# Case study: a two-helix minibinder for 5-carboxymethyl-2-hydroxymuconate isomerase

The target is 5-carboxymethyl-2-hydroxymuconate isomerase from *Endozoicomonas montiporae*.

Target sequence: MPHLIIDYSSNLEPHADFNELFESVQGYIEQSSLFPLTGLRCRAFASDHHHITSGDSQYAYVHVNFRIGAGRTVEQLKQSGEAINRLLLDWLEPVNTRGQIICALSFEITQIDSGLSWKHNPVRAHMARH

Starting binder, the first reference: SNMTYPQRLQRFQQQMQQLEREFQQALRAAQQFKQEKLQQVRQKRAAGELTAAEAARQVRKITRRNEERVDRIIARYFRRQAEIIRAFLA

The predicted pose of the binder on its target:
């Protein structure tokens, strides 16, 4: 199931809306049919202690990891990576255009070994009943 | 620590002043972000892209999300304040 896990420098907080990003990722998941929507888990964590490049307080970062199960082809992984990266860049573009802070992006996909993954998803069962 | 009390007090005062400046800057930036989002709703309403009810729902959503953002900014302020006080008292 896909997890979208974000950590970011706390100086990004007043400049971006993480819920807008999560909604756009949900829209991608629904359209692509590559990943189960009922398994989508998005979250973001602020770092209060950070140092980016020179340490100038104008610099910010956001680090994104898309964690998924096995069973996709290399082409499907590249497609999803490119699509999510575009959503991330579009989400950050106003921030970097305004230029009050300059925010760097790092994004990767992590594939989980299916033999070392355990899941319990009562959300899927609840949605099927309702 | 090799610092005298007047030196520790001066460092404490400088750290608190910087924290206050960062806090006020963050609050102003959050307000600016909110106003930009609200202006987008006004533009869509004027262009006929939203009904009055849809615009009102988007305004409520933008307002609530900004309140949550401000709450996180305030929570950070208090965490940093506590760290500065602990360092002064150590």
């Amino acid at each position: 199931m896909p997890h979208l896990i974000i950590d970011y420098s706390s100086n990004l907080e007043p400049h971006a809306d993480f819920n807008e990003l999560f909604e756009s990722v949900q829209g991608y998941i629904e359209q692509s049919s590559l990943f189960p929507l009922t398994g989508l888990r998005c979250r973001a964590f602020a770092s209060d202690h950070h140092h980016i490049t020179s340490g100038d307080s104008q610099y910010a970062y956001v680090h994104v990891n898309f964690r998924i199960g096995a069973g996709r082809t290399v082409e499907q992984l590249k497609q999803s990576g490119e699509a999510i990266n575009r959503l991330l860049l579009d989400w950050l573009e106003p921030v970097n255009t305004r230029g009050q802070i300059i925010c760097a992006l790092s994004f990767e996909i992590t594939q989980i070994d299916s033999g070392l993954s355990w899941k319990h998803n009562p959300v899927r069962a609840h949605m099927a009943r309702h | 620590s090799n610092m005298t009390y007047p030196q520790r007090l001066q460092r404490f005062q400088q750290q608190m002043q910087q924290l206050e400046r960062e806090f006020q800057q963050a609050l102003r930036a959050a307000q600016q972000f909110k106003q930009e989002k609200l202006q987008q709703v006004r533009q869509k309403r004027a262009a006929g892209e939203l009904t009055a009810a849809e615009a009102a729902r988007q305004v409520r959503k933008i307002t609530r999300r900004n309140e949550e953002r401000v709450d996180r900014i305030i929570a950070r302020y208090f965490r940093r304040q506590a760290e500065i006080i602990r360092a002064f008292l150590a």

None of these proteins has been made or tested; the structures are models, and every effect on binding is a prediction.

## F33→L

Replacing the binder's F33 with leucine, F33→L, brings a large predicted loss, so the starting design remains the reference. F33 lies in the first helix and rests against the target's H15, A16 and D17. The model finds no dependable bound arrangement for the mutant, so no contacts can be assigned to L33. Leucine is still hydrophobic but has no ring, which suggests that this loop favors an aromatic side chain.

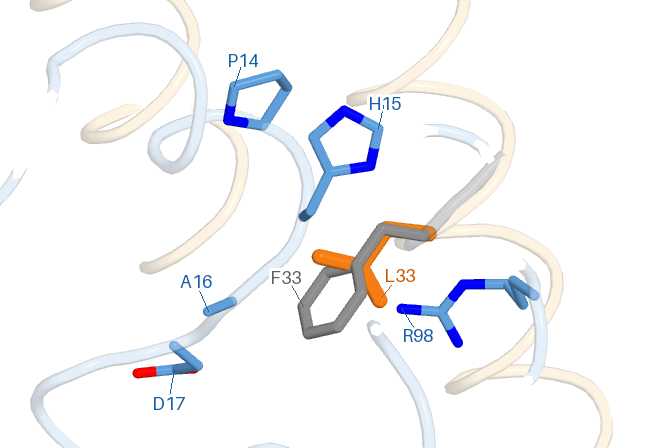
F33→L modelled on the earlier design's pose, with the old side chain in gray, the new one in orange and target residues P14, H15, A16, D17 and R98 in blue. Throughout, dashed lines are the polar contacts of just the one model drawn; only those that persist from model to model count as bonds in the text.

## Q40→K with F78→R

The double mutant Q40→K, F78→R is computed to be unfavorable, and the reference stands. Q40 is in the first helix and F78 in the second; neither has a steady contact with the target in the reference, and the mutant's placement is too uncertain to show new ones. The contacts therefore don't explain the loss. F78→R does put a charge where a hydrophobic ring was, which may disturb the binder itself, but the two replacements were not separated.

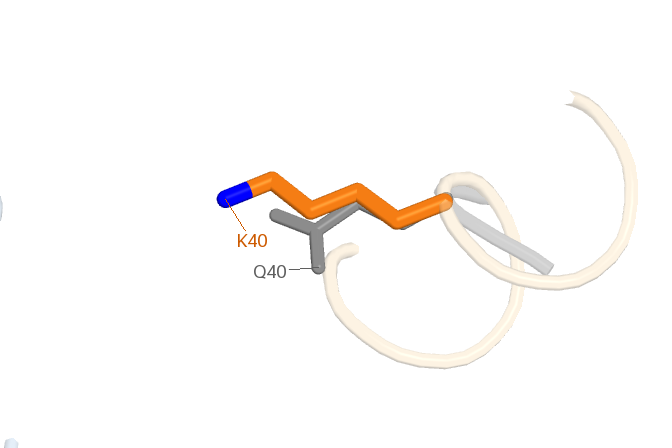
The Q40→K replacement, with no target residue close enough to be drawn.

## R79→Q

With R79→Q, the mutant shows a predicted loss and is not carried forward. In the reference, R79 in the second helix forms a salt bridge with the target's D48. Glutamine is polar but uncharged, so it cannot keep that salt bridge, a likely reason for the result. The model does not place the mutant reliably enough to say what Q79 touches instead.

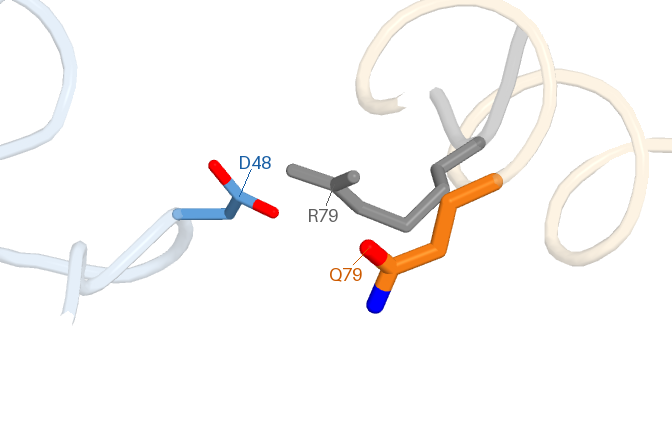
The R79→Q replacement near target residue D48.

## A29→V with K61→Y

Made together, A29→V and K61→Y are computed to be unfavorable; the reference is unchanged. A29, in the first helix, sits against the target's P14, while K61, in the second, pairs with the acidic E23. Tyrosine has no positive charge to offer E23, which may contribute, and valine is bulkier than alanine beside P14. The bound pose is not trustworthy, and nothing here tells the two effects apart.

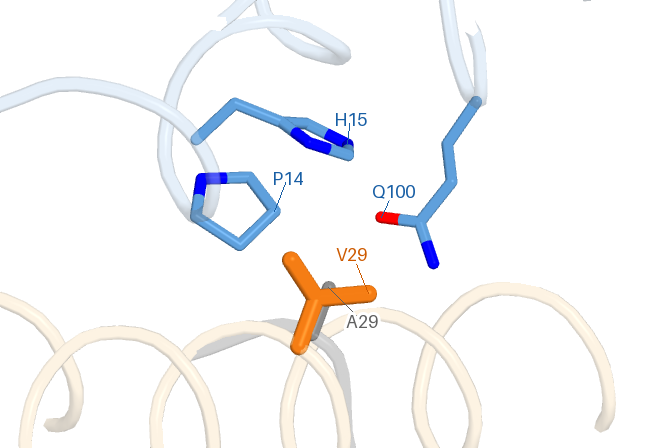
The A29→V replacement near target residues P14, H15 and Q100.

## F33→Y

The mutant F33→Y suffers a large predicted loss, leaving the reference in place. Tyrosine keeps the aromatic ring that leucine lacks, yet the model again fails to settle on a bound arrangement. F33's neighbors on the target are still H15, A16 and D17. Since the main change is an added polar hydroxyl, the spot seems to prefer a ring without one.

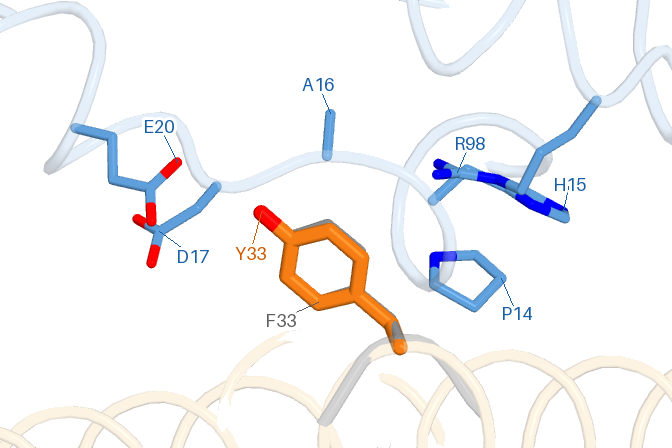
F33→Y modelled on the earlier design's pose, near target residues P14, H15, A16, D17, E20 and R98.

## K37→N with I73→V

Combining K37→N and I73→V is computed to be strongly unfavorable, and neither replacement is kept. K37, in the first helix, forms a salt bridge with the target's E20; I73, in the second, makes only light contact with E13 and P14. Asparagine is neutral and cannot replace the salt bridge, a plausible cause of some of the loss. Valine is merely a smaller hydrophobic residue, but its share is unknown, and the mutant's contacts cannot be read with confidence.

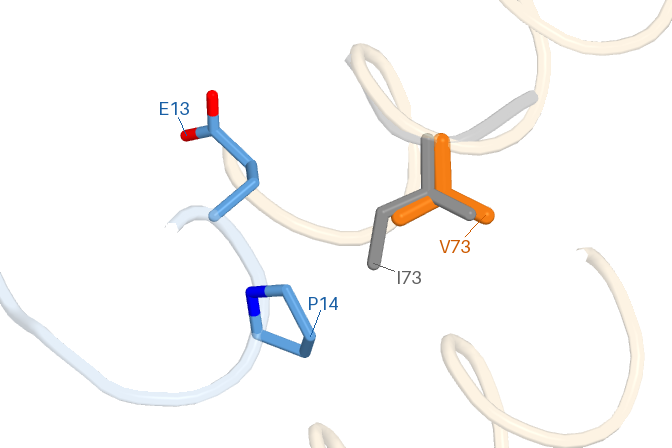
I73→V modelled on the earlier design's pose, near target residues E13 and P14.

## R76→L

R76→L gives a large predicted loss, and the reference holds. In the second helix, R76 does several jobs at once: it hydrogen-bonds to the target's S10, lies against S10 and D48, and forms a salt bridge with D48. Leucine can do none of the polar work, which probably accounts for the result. No reliable pose emerges for the mutant.

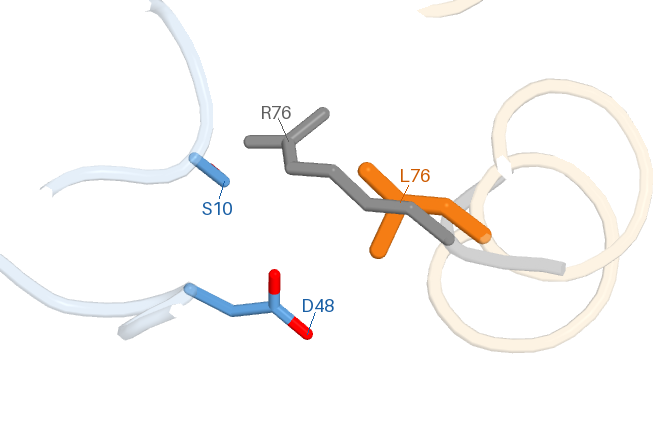
R76→L modelled on the earlier design's pose, near target residues S10 and D48.

## F23→H

Replacing F23 with histidine, F23→H, is computed to be strongly unfavorable, so F23 stays. This first-helix residue has no steady contact with the target, and the model offers no firm pose for the mutant. The interface contacts do not explain the size of the loss. One possibility is that a more polar ring weakens hydrophobic packing within the binder.

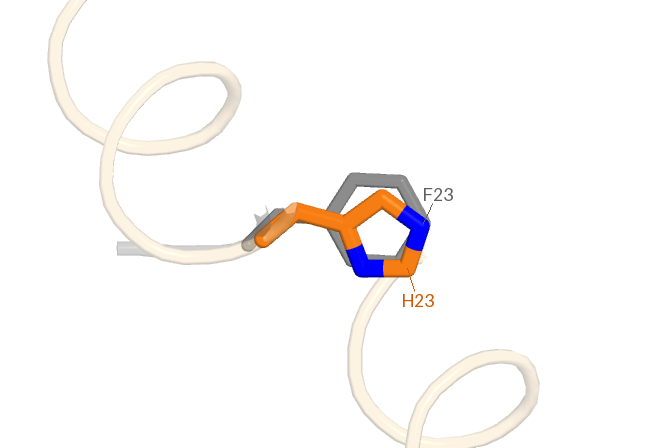
The F23→H replacement, with no target residue close enough to be drawn.

## R80→M

The R80→M mutant shows a predicted gain and becomes the new reference. R80, in the second helix, only grazes the target's H49. M80 instead settles against D48, which R76 and R79 already engage through salt bridges. A third positive charge appears unnecessary here, and an uncharged, flexible side chain may pack more easily.

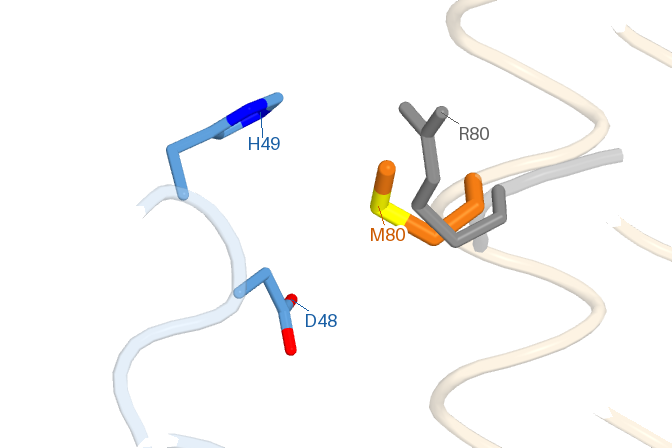
The R80→M replacement near target residues D48 and H49.

## R65→N

Tried on the reference carrying M80, R65→N is computed to be favorable, and N65 is carried forward as well. R65, in the second helix, had salt bridges with the target's D17 and E23 and lay against N19. N65 gives these up for hydrogen bonds to D17 and N19, with packing against both. Elsewhere, the binder's E68 gains a hydrogen bond to N19 and I73 now packs against E13, while R69 loses its hydrogen bond to the backbone of A16. A short amide, able to bond with both neighbors, seems to suit this spot; D17 still has its salt bridge with R69.

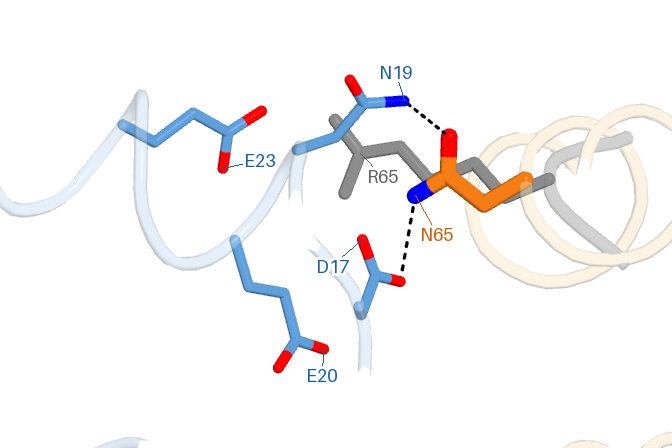
The R65→N replacement near target residues D17, N19, E20 and E23.

## R76→N

For R76→N, the prediction is a large loss, and the reference keeps its arginine. R76 is still bonded to the target's S10 and paired with D48. Asparagine can hydrogen-bond but is shorter and carries no charge, so polarity alone does not appear to be enough here. The model gives no trustworthy contacts for N76.

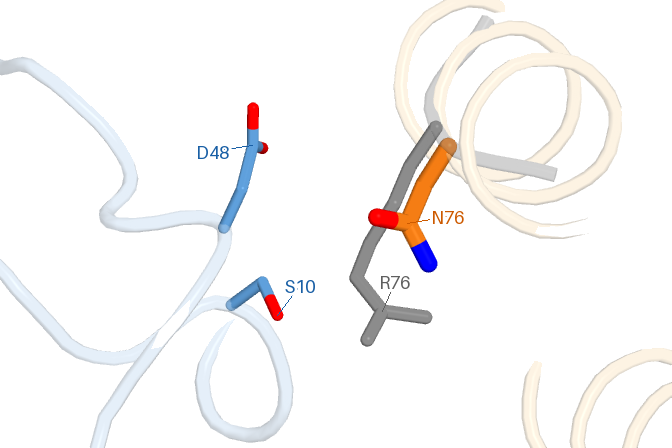
The R76→N replacement near target residues S10 and D48.

## R76→V

The R76→V mutant also takes a large predicted loss and is set aside. Valine offers neither a charge for the target's D48 nor a hydrogen bond for S10, and its bound pose is left unresolved. Leucine, asparagine and valine have now all failed in the model at position 76, and the feature all three lack is arginine's positive charge.

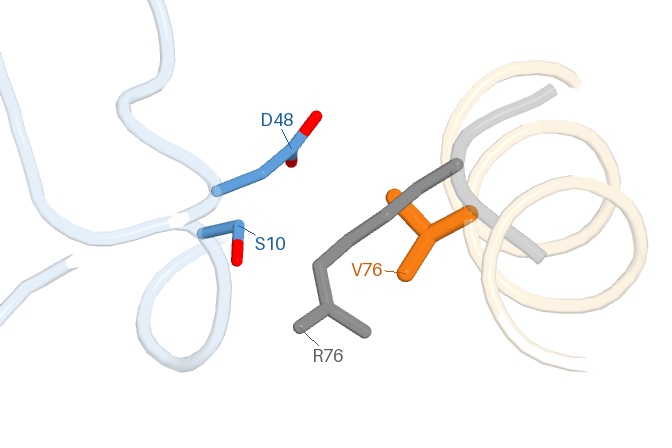
The R76→V replacement near target residues S10 and D48.

## F33→L on the updated reference

With M80 and N65 in place, F33→L is again computed to be strongly unfavorable, and F33 is retained. The phenylalanine still rests against the target's H15, A16 and D17, and the leucine mutant still has no dependable pose. The apparent preference for a phenyl ring therefore does not depend on the two replacements made since.

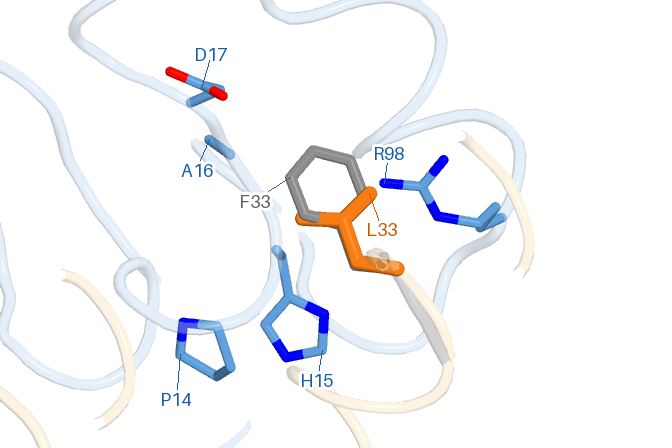
F33→L modelled on the pose of the updated reference, near target residues P14, H15, A16, D17 and R98.

## I73→H

I73→H carries a large predicted loss; the reference keeps isoleucine. I73 now packs against the target's E13 and P14. Histidine is more polar, a poorer match for the hydrophobic face of a proline, which may be why the model cannot place this mutant with confidence.

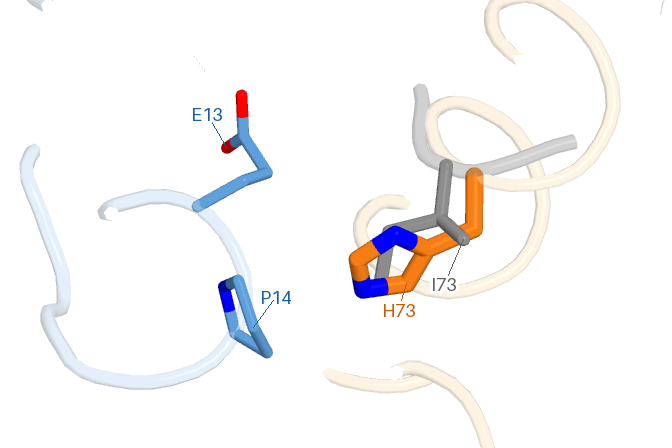
I73→H modelled on the earlier design's pose, near target residues E13 and P14.

## E83→H

In the mutant E83→H, binding shows a predicted loss, and E83 remains. Near the end of the second helix, E83 hydrogen-bonds to the target's H49. This time the pose is readable: H83 only brushes H49, and the hydrogen bond is gone. R69 regains its bond to the backbone of A16, but that does not offset the loss. An acidic partner probably suits H49 better than a second histidine.

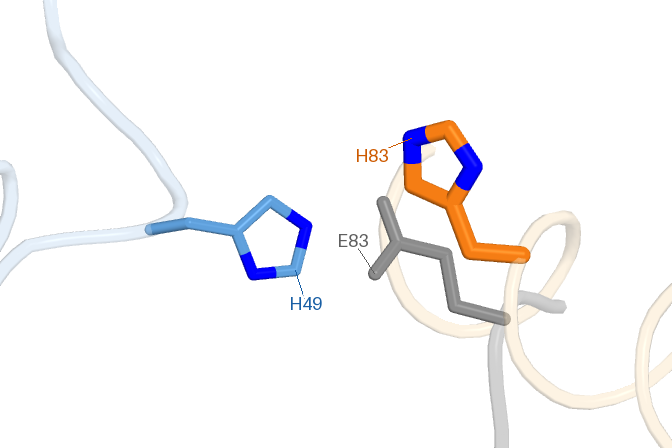
The E83→H replacement near target residue H49.

## I73→W with E83→S

The pair I73→W, E83→S is computed to be strongly unfavorable, and neither enters the reference. I73 packs against the target's E13 and P14, and E83 bonds to H49. Tryptophan is much larger than isoleucine and serine much shorter than glutamate, so either could upset its site. With both changed and no reliable pose, the blame cannot be divided.

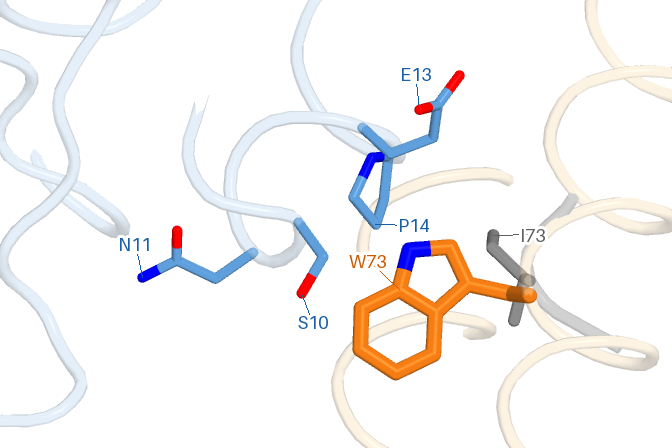
The I73→W replacement near target residues S10, N11, E13 and P14.

## A26→R with A30→T

Together, A26→R and A30→T yield a predicted gain, and both join the reference. These first-helix alanines offered little: A26 skimmed the target's P14, and A30 packed against it. R26 now hydrogen-bonds to S10, including its backbone, and lies against S10, N11 and P14. T30 keeps its packing on P14 and adds a hydrogen bond to that residue's backbone. I73 loses its contact with E13. The new polar contacts plausibly explain the gain, though the share of each replacement is unknown.

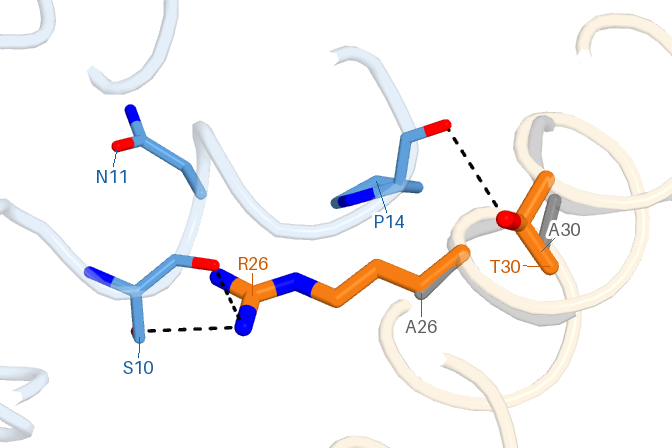
The A26→R and A30→T replacements near target residues S10, N11 and P14.

## Q32→S with R69→N

Q32→S and R69→N, made together, produce a large predicted loss, so the reference is unchanged. Q32, in the first helix, had only slight contact with the target's Q100, whereas S32 hydrogen-bonds to R98. R69, in the second helix, had a salt bridge with D17; N69 instead bonds to the backbones of E13 and A16. N65 also shifts, trading its bonds to D17 and N19 for one to the backbone of A16, and R26 no longer packs against S10. New hydrogen bonds evidently do not compensate in the model, perhaps because D17 loses its charged partner.

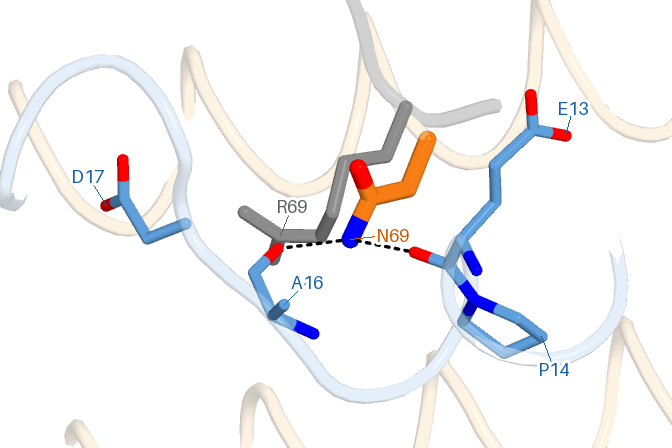
The R69→N replacement near target residues E13, P14, A16 and D17.

## I73→Y

The I73→Y mutant has a large predicted loss, and I73 is kept. In the reference it packs against the target's P14. Tyrosine is larger and carries a hydroxyl, and the model finds no confident place for it. Size, polarity or both may be at fault.

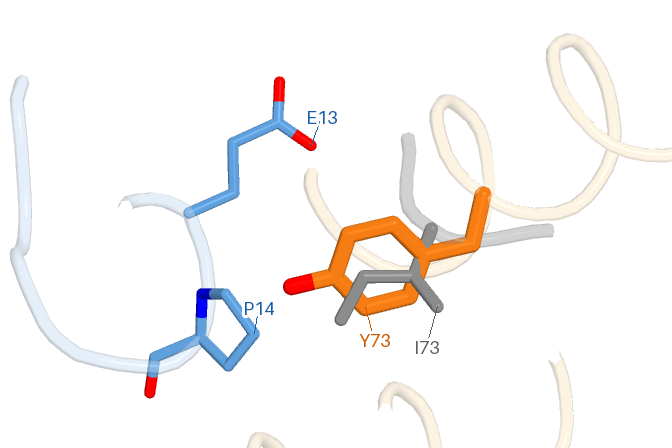
The I73→Y replacement near target residues E13 and P14.

## The final design

The best design overall carries R80→M, R65→N, A26→R and A30→T, and shows a large predicted gain over the starting binder, with a confidently modelled interface.

Final binder: SNMTYPQRLQRFQQQMQQLEREFQQRLRATQQFKQEKLQQVRQKRAAGELTAAEAARQVRKITRNNEERVDRIIARYFRMQAEIIRAFLA

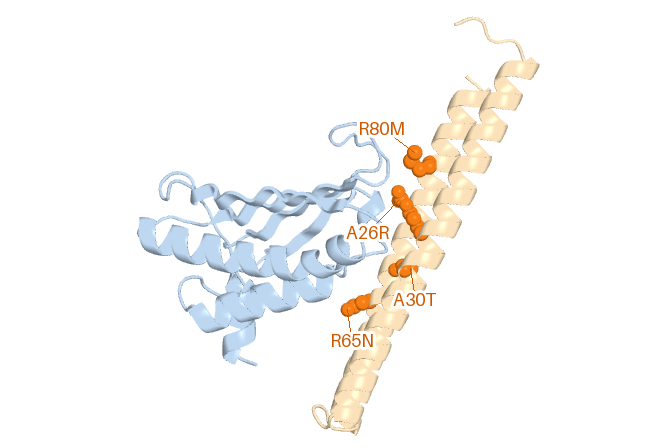
The whole final complex, with the target in pale blue, the binder in pale orange and the side chains that differ from the start as orange spheres.

## What this target wants from a binder

The predictions favor a binder that answers the target's acidic residues with well-placed positive charge. The clearest case is R76, which serves S10 and D48: no neutral replacement tried there is tolerated. R79 also appears to need its charge for D48. R69 facing D17, K37 facing E20 and K61 facing E23 fit the same pattern, but each was changed only alongside another residue. R72 with E13 and E36 with the basic R98 complete the set of salt bridges, though neither was tested.

More charge is not always better. At position 65, a short amide bonding to D17 and N19 is favored over arginine, and at position 80, methionine against D48 is favored over arginine.

The loop from P14 to D17 calls for close hydrophobic contact. Position 33 favors phenylalanine, with both leucine and tyrosine predicted to be much worse. Position 73 favors isoleucine beside P14; histidine and tyrosine are unfavorable alone, while valine and tryptophan were tried only in losing pairs. Along the first helix, arginine at 26 and threonine at 30 are favored as a pair, reaching S10 and P14. At position 83, glutamate is the better partner for H49.

What to avoid, by these predictions, is neutralizing the arginines that face D48, altering the ring at 33, or placing a polar or bulky aromatic residue at 73. Positions away from the target deserve care too: F23→H was costly without touching the interface, for reasons the contacts do not show.